Engineer: The target is an archaeal winged helix-turn-helix transcriptional regulator.

Its sequence, possibly a single domain, is: MDWQIVAWVKRGKRRKSVLEYISKSSGPVSTNEMKKSLKIAISQASATLKELRQKGLVECLNPNDKIGKLYRIKEKGKNLSKWMN

The starting minibinder is: SMPSIKELSPSQQAQVDTVIAKIAVLQQSMDKTRAIVKAKGGDEKDLNTLEERMLKTDAEMIASLSAIADKIVQ

Folding the sequences together gives this model.
């Protein structure tokens, strides 16, 4: 377990909320869905997803698209989300 | 052999939570150090070297805390 990443996520309310949401989703998640479900700005959702992706917790299914990006939880993110309570 | 079940006692869970909180405090300290280094100005390579040296102790402490958490949950 990467305890540095666990701590880093837990001290960020948005990181925690976004990771928990995507970990419970049955399929890929868009930034528009995050905006609506978590009541955050598109830019905040996008920046948070980028951070989580850089830590290996989520993946972007269409990284070359400029709009309509879709994200899915990775195994590392799913395991880490168990420590967010 | 039986699959590993990573179920913690309340005492072990509290110990892991304490370790995670200590790591978070160190990360906040490291963020402050990074801001101080960035505010100094100057050559990027020299600033990166200074930052690395100033963060060395905090990084070592995080590694030690991570090893403690690993032993609790194994």
């Amino acid at each position: 377990m990467d305890w540095q990443i666990v701590a880093w996520v837990k001290r960020g309310k948005r990181r925690k909320s976004v990771l928990e949401y995507i970990s419970k989703s049955s399929g890929p998640v868009s930034t528009n869905e995050m905006k609506k479900s978590l009541k955050i700005a598109i830019s905040q959702a996008s920046a948070t997803l980028k951070e989580l992706r850089q830590k290996g917790l989520v993946e972007c299914l269409n990284p070359n698209d400029k709009i309509g990006k879709l994200y899915r939880i990775k195994e590392k993110g799913k395991n880490l989300s168990k420590w967010m309570n | 052999s039986m699959p590993s079940i990573k179920e913690l006692s309340p005492s072990q869970q509290a110990q892991v939570d304490t370790v995670i909180a200590k790591i978070a405090v160190l990360q906040q300290s490291m963020d402050k150090t990074r801001a101080i280094v960035k505010a100094k100005g100057g050559d990027e390579k020299d600033l990166n070297t200074l930052e690395e040296r100033m963060l060395k102790t905090d990084a070592e402490m995080i590694a030690s805390l991570s090893a403690i958490a690993d032993k609790i949950v194994q």

Analyst: All structures and binding effects discussed here are computed predictions, not measurements.

Engineer: The first trial is Q27S, in the binder's first helix. Gln27 hydrogen-bonds to the target's Arg11 and to the backbone of its Gln4 and Trp8, and also rests against Trp8. How does serine do?

Analyst: Predicted affinity decreases, so the starting design remains the incumbent, the best so far. Ser27 only grazes target Gln4 and Arg11, probably being too short to make glutamine's hydrogen bonds. Binder Ile23 gains contact with Gln4, but both it and Ser66 lose target Trp3.

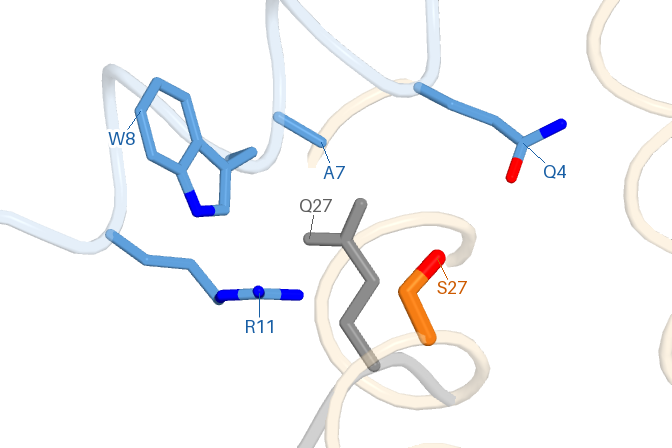
Q27S, with the old side chain gray, the new one orange, and target Gln4, Ala7, Trp8 and Arg11 blue. Dashes in these pictures mark polar contacts in a single prediction; a bond that most other predictions lack is treated as absent in the text.

Engineer: Ile20, on the same binder helix, sits against target Trp3, Val6 and Ala7. What does I20Y do?

Analyst: It is predicted to be severely damaging. No reliable binding arrangement emerges, so there are no new contacts to describe. The ring may be too bulky for the space between the binder and target helices.

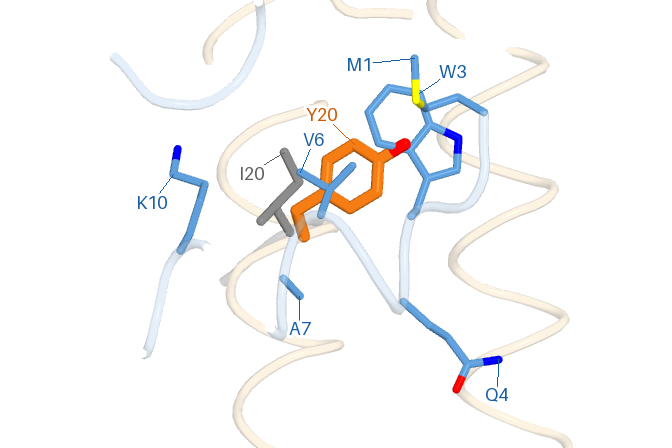
I20Y laid onto the incumbent's pose, with target Trp3, Val6, Ala7 and Lys10 among the residues drawn.

Engineer: In the binder's second helix, Asp70 hydrogen-bonds to target Trp3. What about D70L?

Analyst: Predicted affinity decreases sharply, and the binder cannot be placed with confidence. A carboxylate can accept a hydrogen bond from tryptophan's ring NH, whereas a leucine side chain cannot, which is a likely cause.

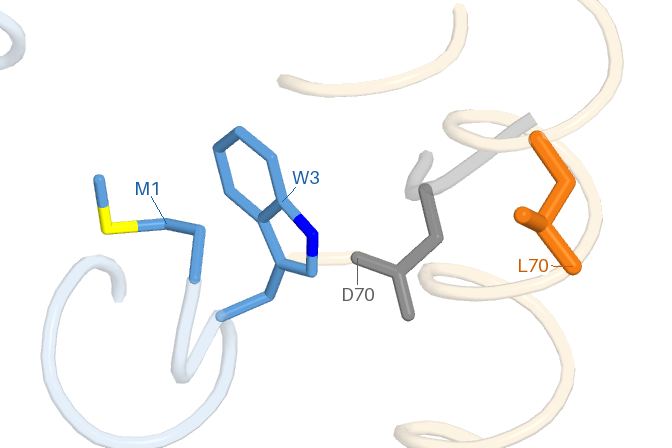
D70L overlaid on the incumbent's pose, beside target Met1 and Trp3.

Engineer: And D70V, which puts the smaller valine in place of that partner for target Trp3?

Analyst: This too is predicted to be very damaging, with no dependable pose. Two nonpolar residues of different size fare alike, which points toward the missing hydrogen bond. Valine's poor fit to helices could add to the cost.

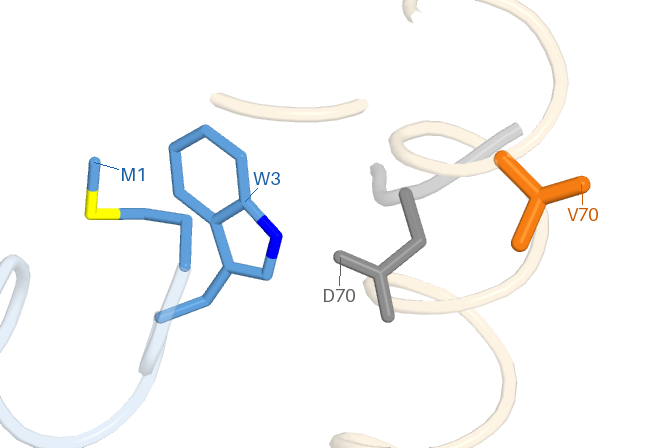
D70V laid onto the incumbent's pose, near target Met1 and Trp3.

Engineer: I20W puts tryptophan where the binder's isoleucine meets target Trp3, Val6 and Ala7. What follows?

Analyst: A large decrease in predicted affinity, and an uncertain complex. Tryptophan offers plenty of nonpolar surface, but its rigid double ring probably cannot fit where the compact isoleucine does.

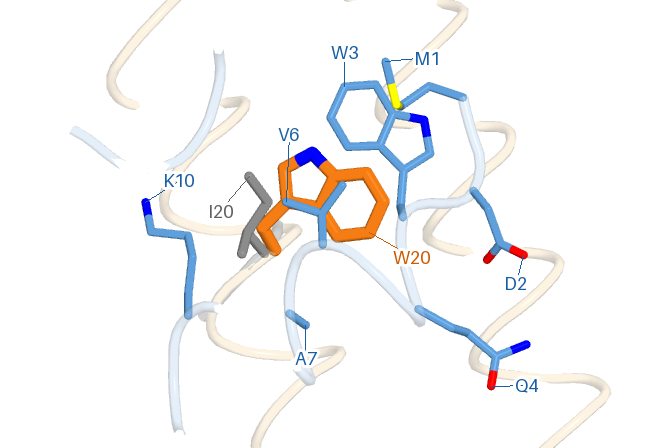
I20W on the incumbent's pose, with target residues including Trp3, Val6, Ala7 and Lys10.

Engineer: How does I20R fare, with a flexible, charged side chain facing those same target residues?

Analyst: Arginine is predicted to be highly damaging, and again no trustworthy pose appears. It would presumably bring both extra length and a charge into a nonpolar patch, close to the target's positive Lys10.

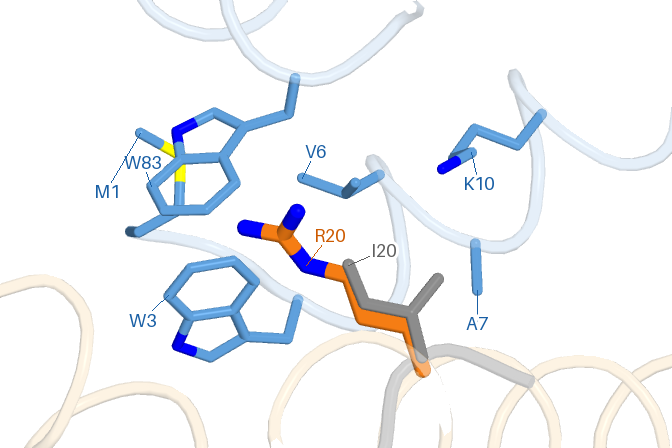
I20R superimposed on the incumbent's pose, with target Met1, Trp3, Val6, Ala7, Lys10 and Trp83.

Engineer: Next is Q27D, replacing the binder glutamine that bonds to target Arg11 and the backbone of Gln4 and Trp8. What happens?

Analyst: Predicted affinity increases greatly, and this variant becomes the incumbent. Asp27 hydrogen-bonds to target Gln4 and forms a salt bridge with Arg11, while binder Ile23 picks up Gln4. The likely gain is a charge pair replacing a neutral hydrogen bond. Binder Asp31 already pairs with Arg11, so that arginine now has acidic partners on successive helical turns.

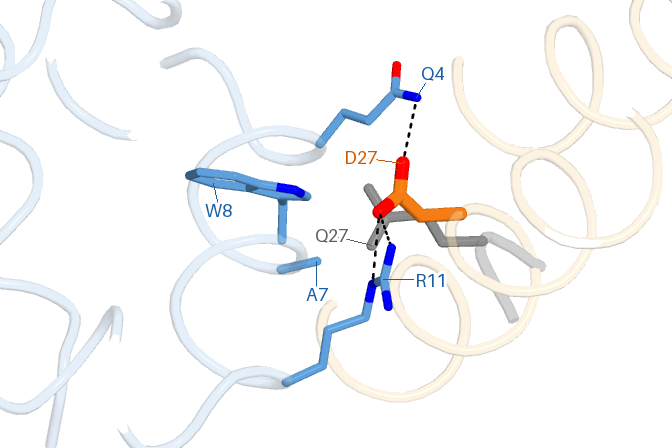
Q27D beside target Gln4, Ala7, Trp8 and Arg11.

Engineer: With Asp27 carried forward, L8H changes a leucine in the binder's N-terminal loop that leans on target Trp83. Does it matter?

Analyst: The edit is predicted to be tolerated, with no clear gain, so Leu8 stays. His8 still lies against Trp83. Binder Gln13 also reaches that ring, and binder Asp17 forms a salt bridge with target Lys10. Histidine seems an adequate substitute, though the added contacts bring no evident benefit.

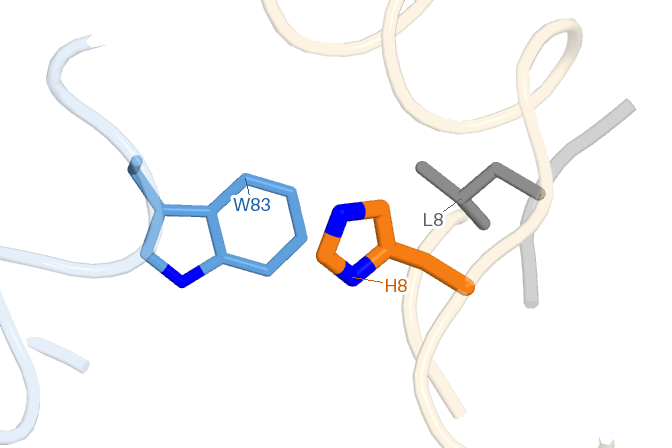
L8H next to target Trp83.

Engineer: Ser66, in the binder's second helix, touches target Trp3. What is the result of S66Y?

Analyst: Predicted affinity decreases steeply, and the binder's position becomes unclear. Serine is small and already in contact with Trp3, so tyrosine probably has nowhere to put its ring.

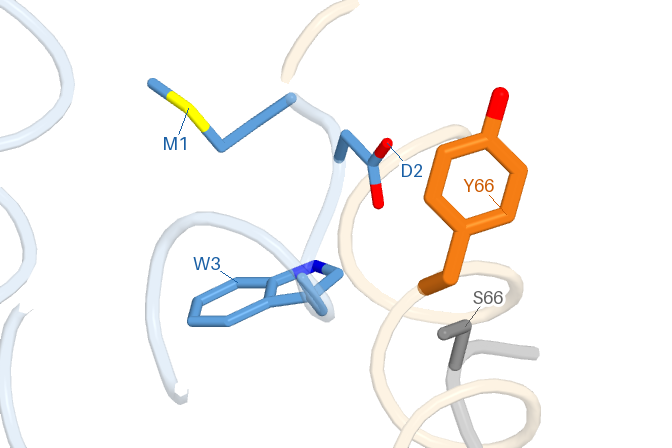
S66Y with target Met1, Asp2 and Trp3.

Engineer: Ala24, in the binder's first helix, lies against target Arg11. How about A24Y?

Analyst: That edit is predicted to be strongly damaging. Tyr24 still contacts Arg11, and binder Ile20 gains target Lys10, so the contacts do not explain the loss. The ring might crowd the arginine, but that is conjecture.

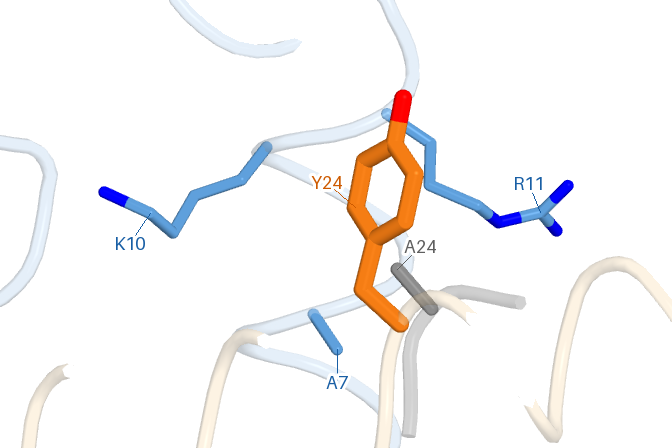
A24Y alongside target Ala7, Lys10 and Arg11.

Engineer: S11E alters binder Ser11, early in the first helix, which has no lasting contact with the target. Any effect?

Analyst: Predicted affinity is essentially unchanged, and the edit is not kept. Glu11 makes no consistent contact either, although binder Ile5 now touches target Lys82. The position probably lies too far from the target for its charge to count.

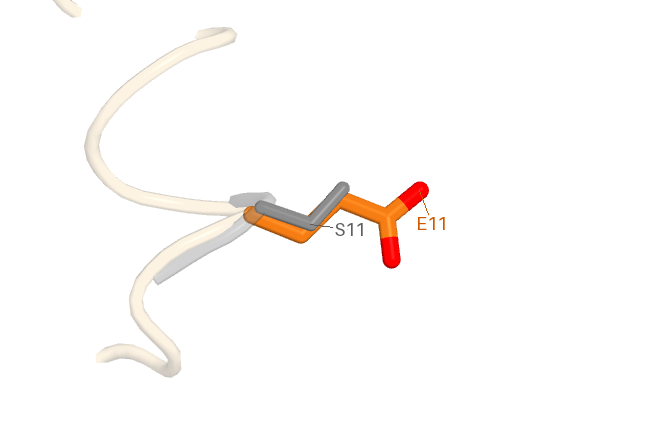
S11E, with no target residue near enough to be drawn.

Engineer: The incumbent's Asp27 has a hydrogen bond to target Gln4 and a salt bridge to Arg11. What does D27I give?

Analyst: A major decrease in predicted affinity, with no convincing bound arrangement. An isoleucine side chain can make neither polar interaction, which plausibly accounts for it.

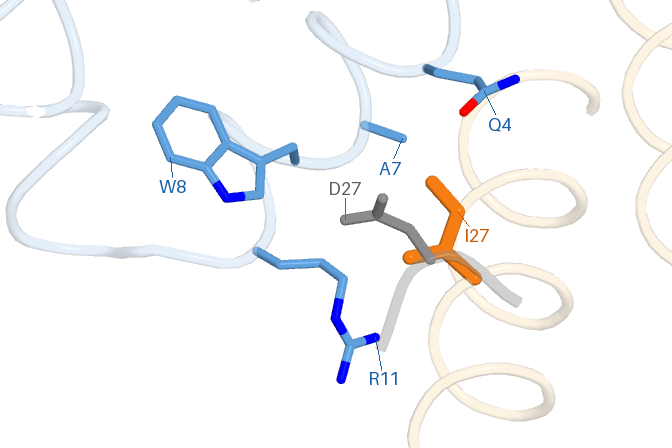
D27I among target Gln4, Ala7, Trp8 and Arg11.

Engineer: And D27L, with leucine replacing that partner of target Gln4 and Arg11?

Analyst: Leucine is also predicted to be very damaging. The binder shifts, with Leu27 nestling against target Gln4, Ala7 and Trp8. Binder Ile23 loses Gln4, and binder Gln28 loses Arg11. Nonpolar packing is evidently possible here, but it seems a poor replacement for the charge pair and hydrogen bond.

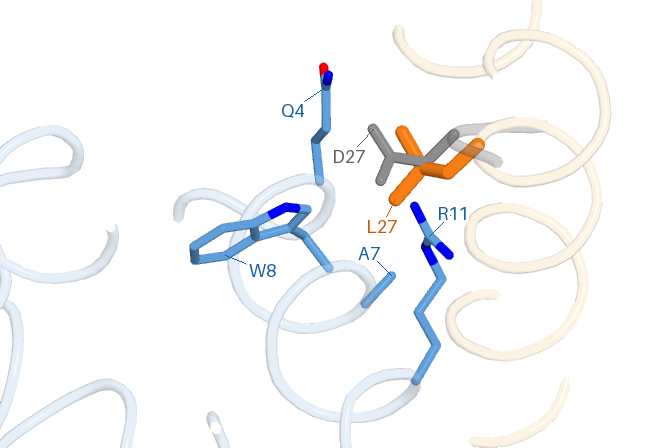
D27L facing target Gln4, Ala7, Trp8 and Arg11.

Engineer: L8F brings phenylalanine to the binder loop position where leucine meets target Trp83. How does it compare?

Analyst: Predicted affinity decreases substantially. Phe8 has no stable contact with the target. Since histidine keeps the Trp83 contact and is tolerated, a ring as such is unlikely to be the trouble. Perhaps the larger phenyl group cannot settle in the same place.

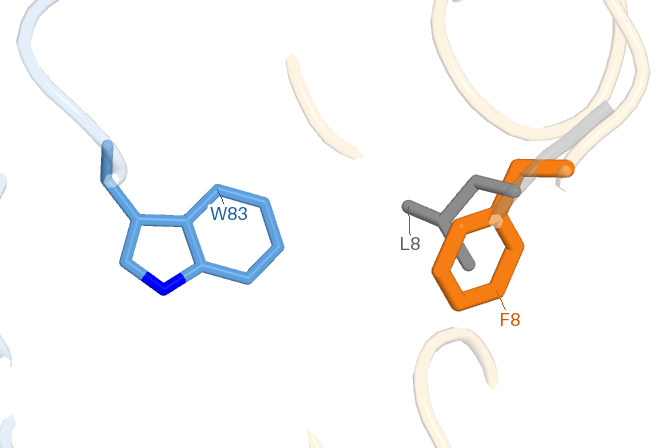
L8F shown with target Trp83.

Engineer: What about phenylalanine at binder position 20, I20F, where isoleucine contacts target Trp3, Val6 and Ala7?

Analyst: It is predicted to be severely damaging and yields no credible pose. That argues against blaming tyrosine's hydroxyl for the I20Y result. Tyrosine, tryptophan, arginine and phenylalanine are all larger than isoleucine, so limited room is the simplest shared explanation.

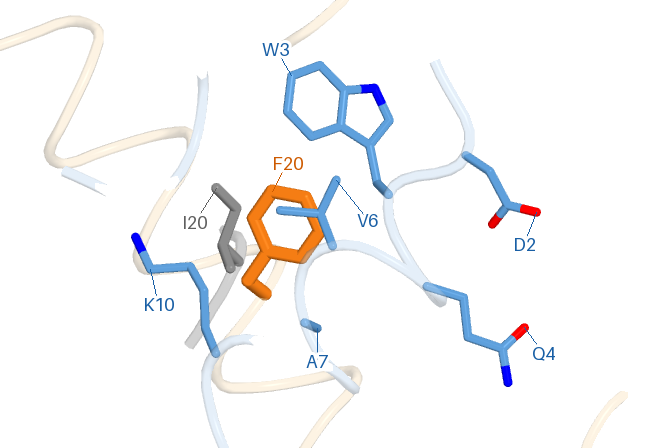
I20F placed on the incumbent's pose, with target Asp2, Trp3, Gln4, Val6, Ala7 and Lys10.

Engineer: Ala69, in the binder's second helix, rests on target Trp3. How does A69Y turn out?

Analyst: Predicted affinity decreases heavily, leaving the bound geometry unresolved. As at position 66, a small residue probably lets this helix approach Trp3 closely, and tyrosine would hold it away.

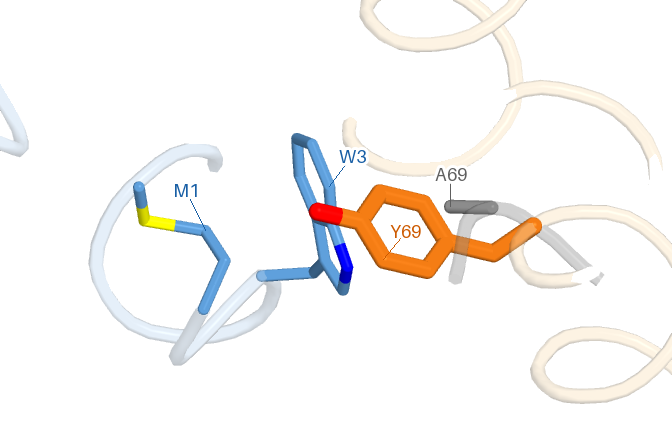
A69Y overlaid on the incumbent's pose, by target Met1 and Trp3.

Engineer: Ile5, in the binder's N-terminal loop, has no persistent target contact in the incumbent. What does I5Y do?

Analyst: It is predicted to be advantageous, and joins Q27D in a new incumbent. Tyr5 lies against target Trp83, and their backbones share a hydrogen bond. Nearby in the binder, Pro3 makes a backbone hydrogen bond to Trp83, Ser4 touches it, and Met2 meets target Met1. Binder Leu8 and Val73 give up their contacts with Trp83. The ring may help seat the loop where its backbone can bond to the target.

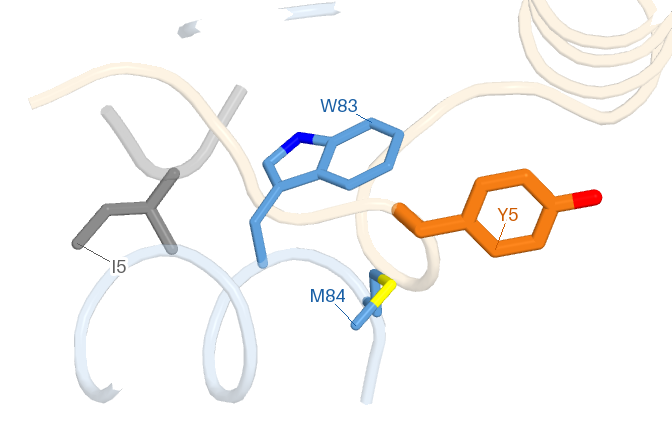
I5Y with the old binder laid onto the new pose, beside target Trp83 and Met84.

Engineer: On that incumbent, P3V replaces the loop proline that has a backbone hydrogen bond to target Trp83. What changes?

Analyst: Predicted affinity holds about level, so Pro3 stays. Val3 keeps the bond, which presumably depends little on the side chain. Binder Val73 regains Trp83 as Ser4 loses it, and binder Gln28 loses target Arg11.

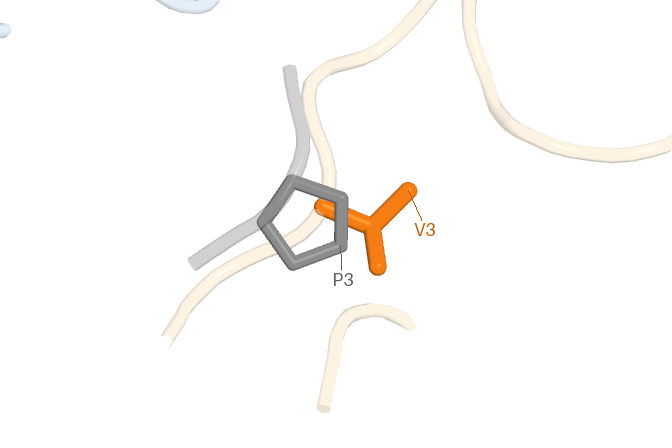
P3V, with no target residue within drawing range.

Engineer: Y5F removes the hydroxyl from binder Tyr5, which packs against target Trp83 and bonds to it backbone to backbone. What is the outcome?

Analyst: Phenylalanine is predicted to be tolerated, without displacing the incumbent. Phe5 preserves both the packing and the backbone bond, suggesting that the ring matters and the hydroxyl adds little.

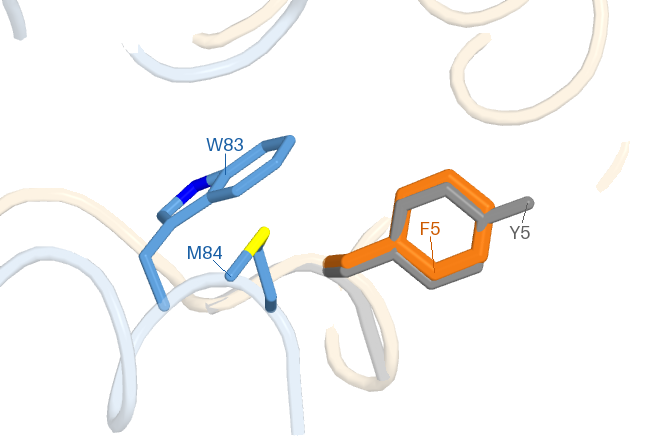
Y5F next to target Trp83 and Met84.

Engineer: Which design ranks best overall?

Analyst: The one carrying Q27D and I5Y, with a confidently modelled interface and predicted affinity far above that of the start: SMPSYKELSPSQQAQVDTVIAKIAVLDQSMDKTRAIVKAKGGDEKDLNTLEERMLKTDAEMIASLSAIADKIVQ

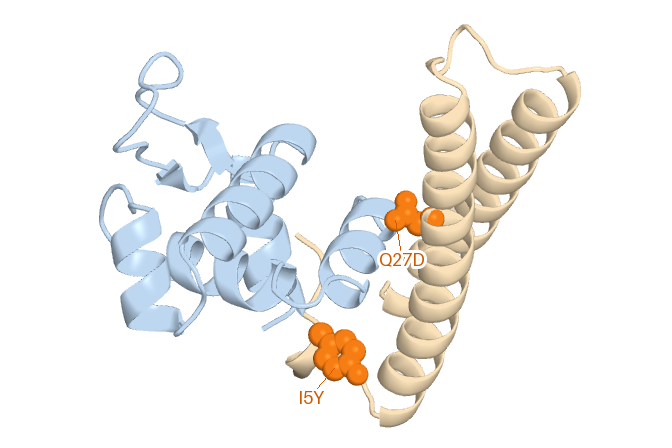
The whole final complex, with the target pale blue, the binder pale orange, and the side chains changed by Q27D and I5Y as orange spheres.

Engineer: What does this target want from a binder?

Analyst: The predictions favor a close fit around target Trp3 and Ala7. The binder's first helix supplies medium-sized aliphatic residues, Val16, Ile20 and Ile23. Its second helix surrounds Trp3 with small Ser66 and Ala69, nonpolar Val73 and hydrogen-bonding Asp70, while Ile62 covers target Gln4.

At target Arg11 they favor acidic partners, binder Asp27 and Asp31, with small Ala24 alongside. Aspartate is the best residue tried at position 27, whereas the case for Asp31, like that for other unedited positions, rests on contacts alone. At target Trp83 they favor an aromatic residue at binder position 5, tyrosine or phenylalanine, in a loop whose backbone can hydrogen-bond to the target.

On the binder, the predictions argue against aromatics or arginine at position 20, tyrosine at 24, 66 or 69, phenylalanine at 8, serine at 27, and aliphatic replacements for Asp27 or Asp70. Added bulk helps at one loop position on the edge of the interface, while the helical core appears to need compact side chains and its polar partners kept in place.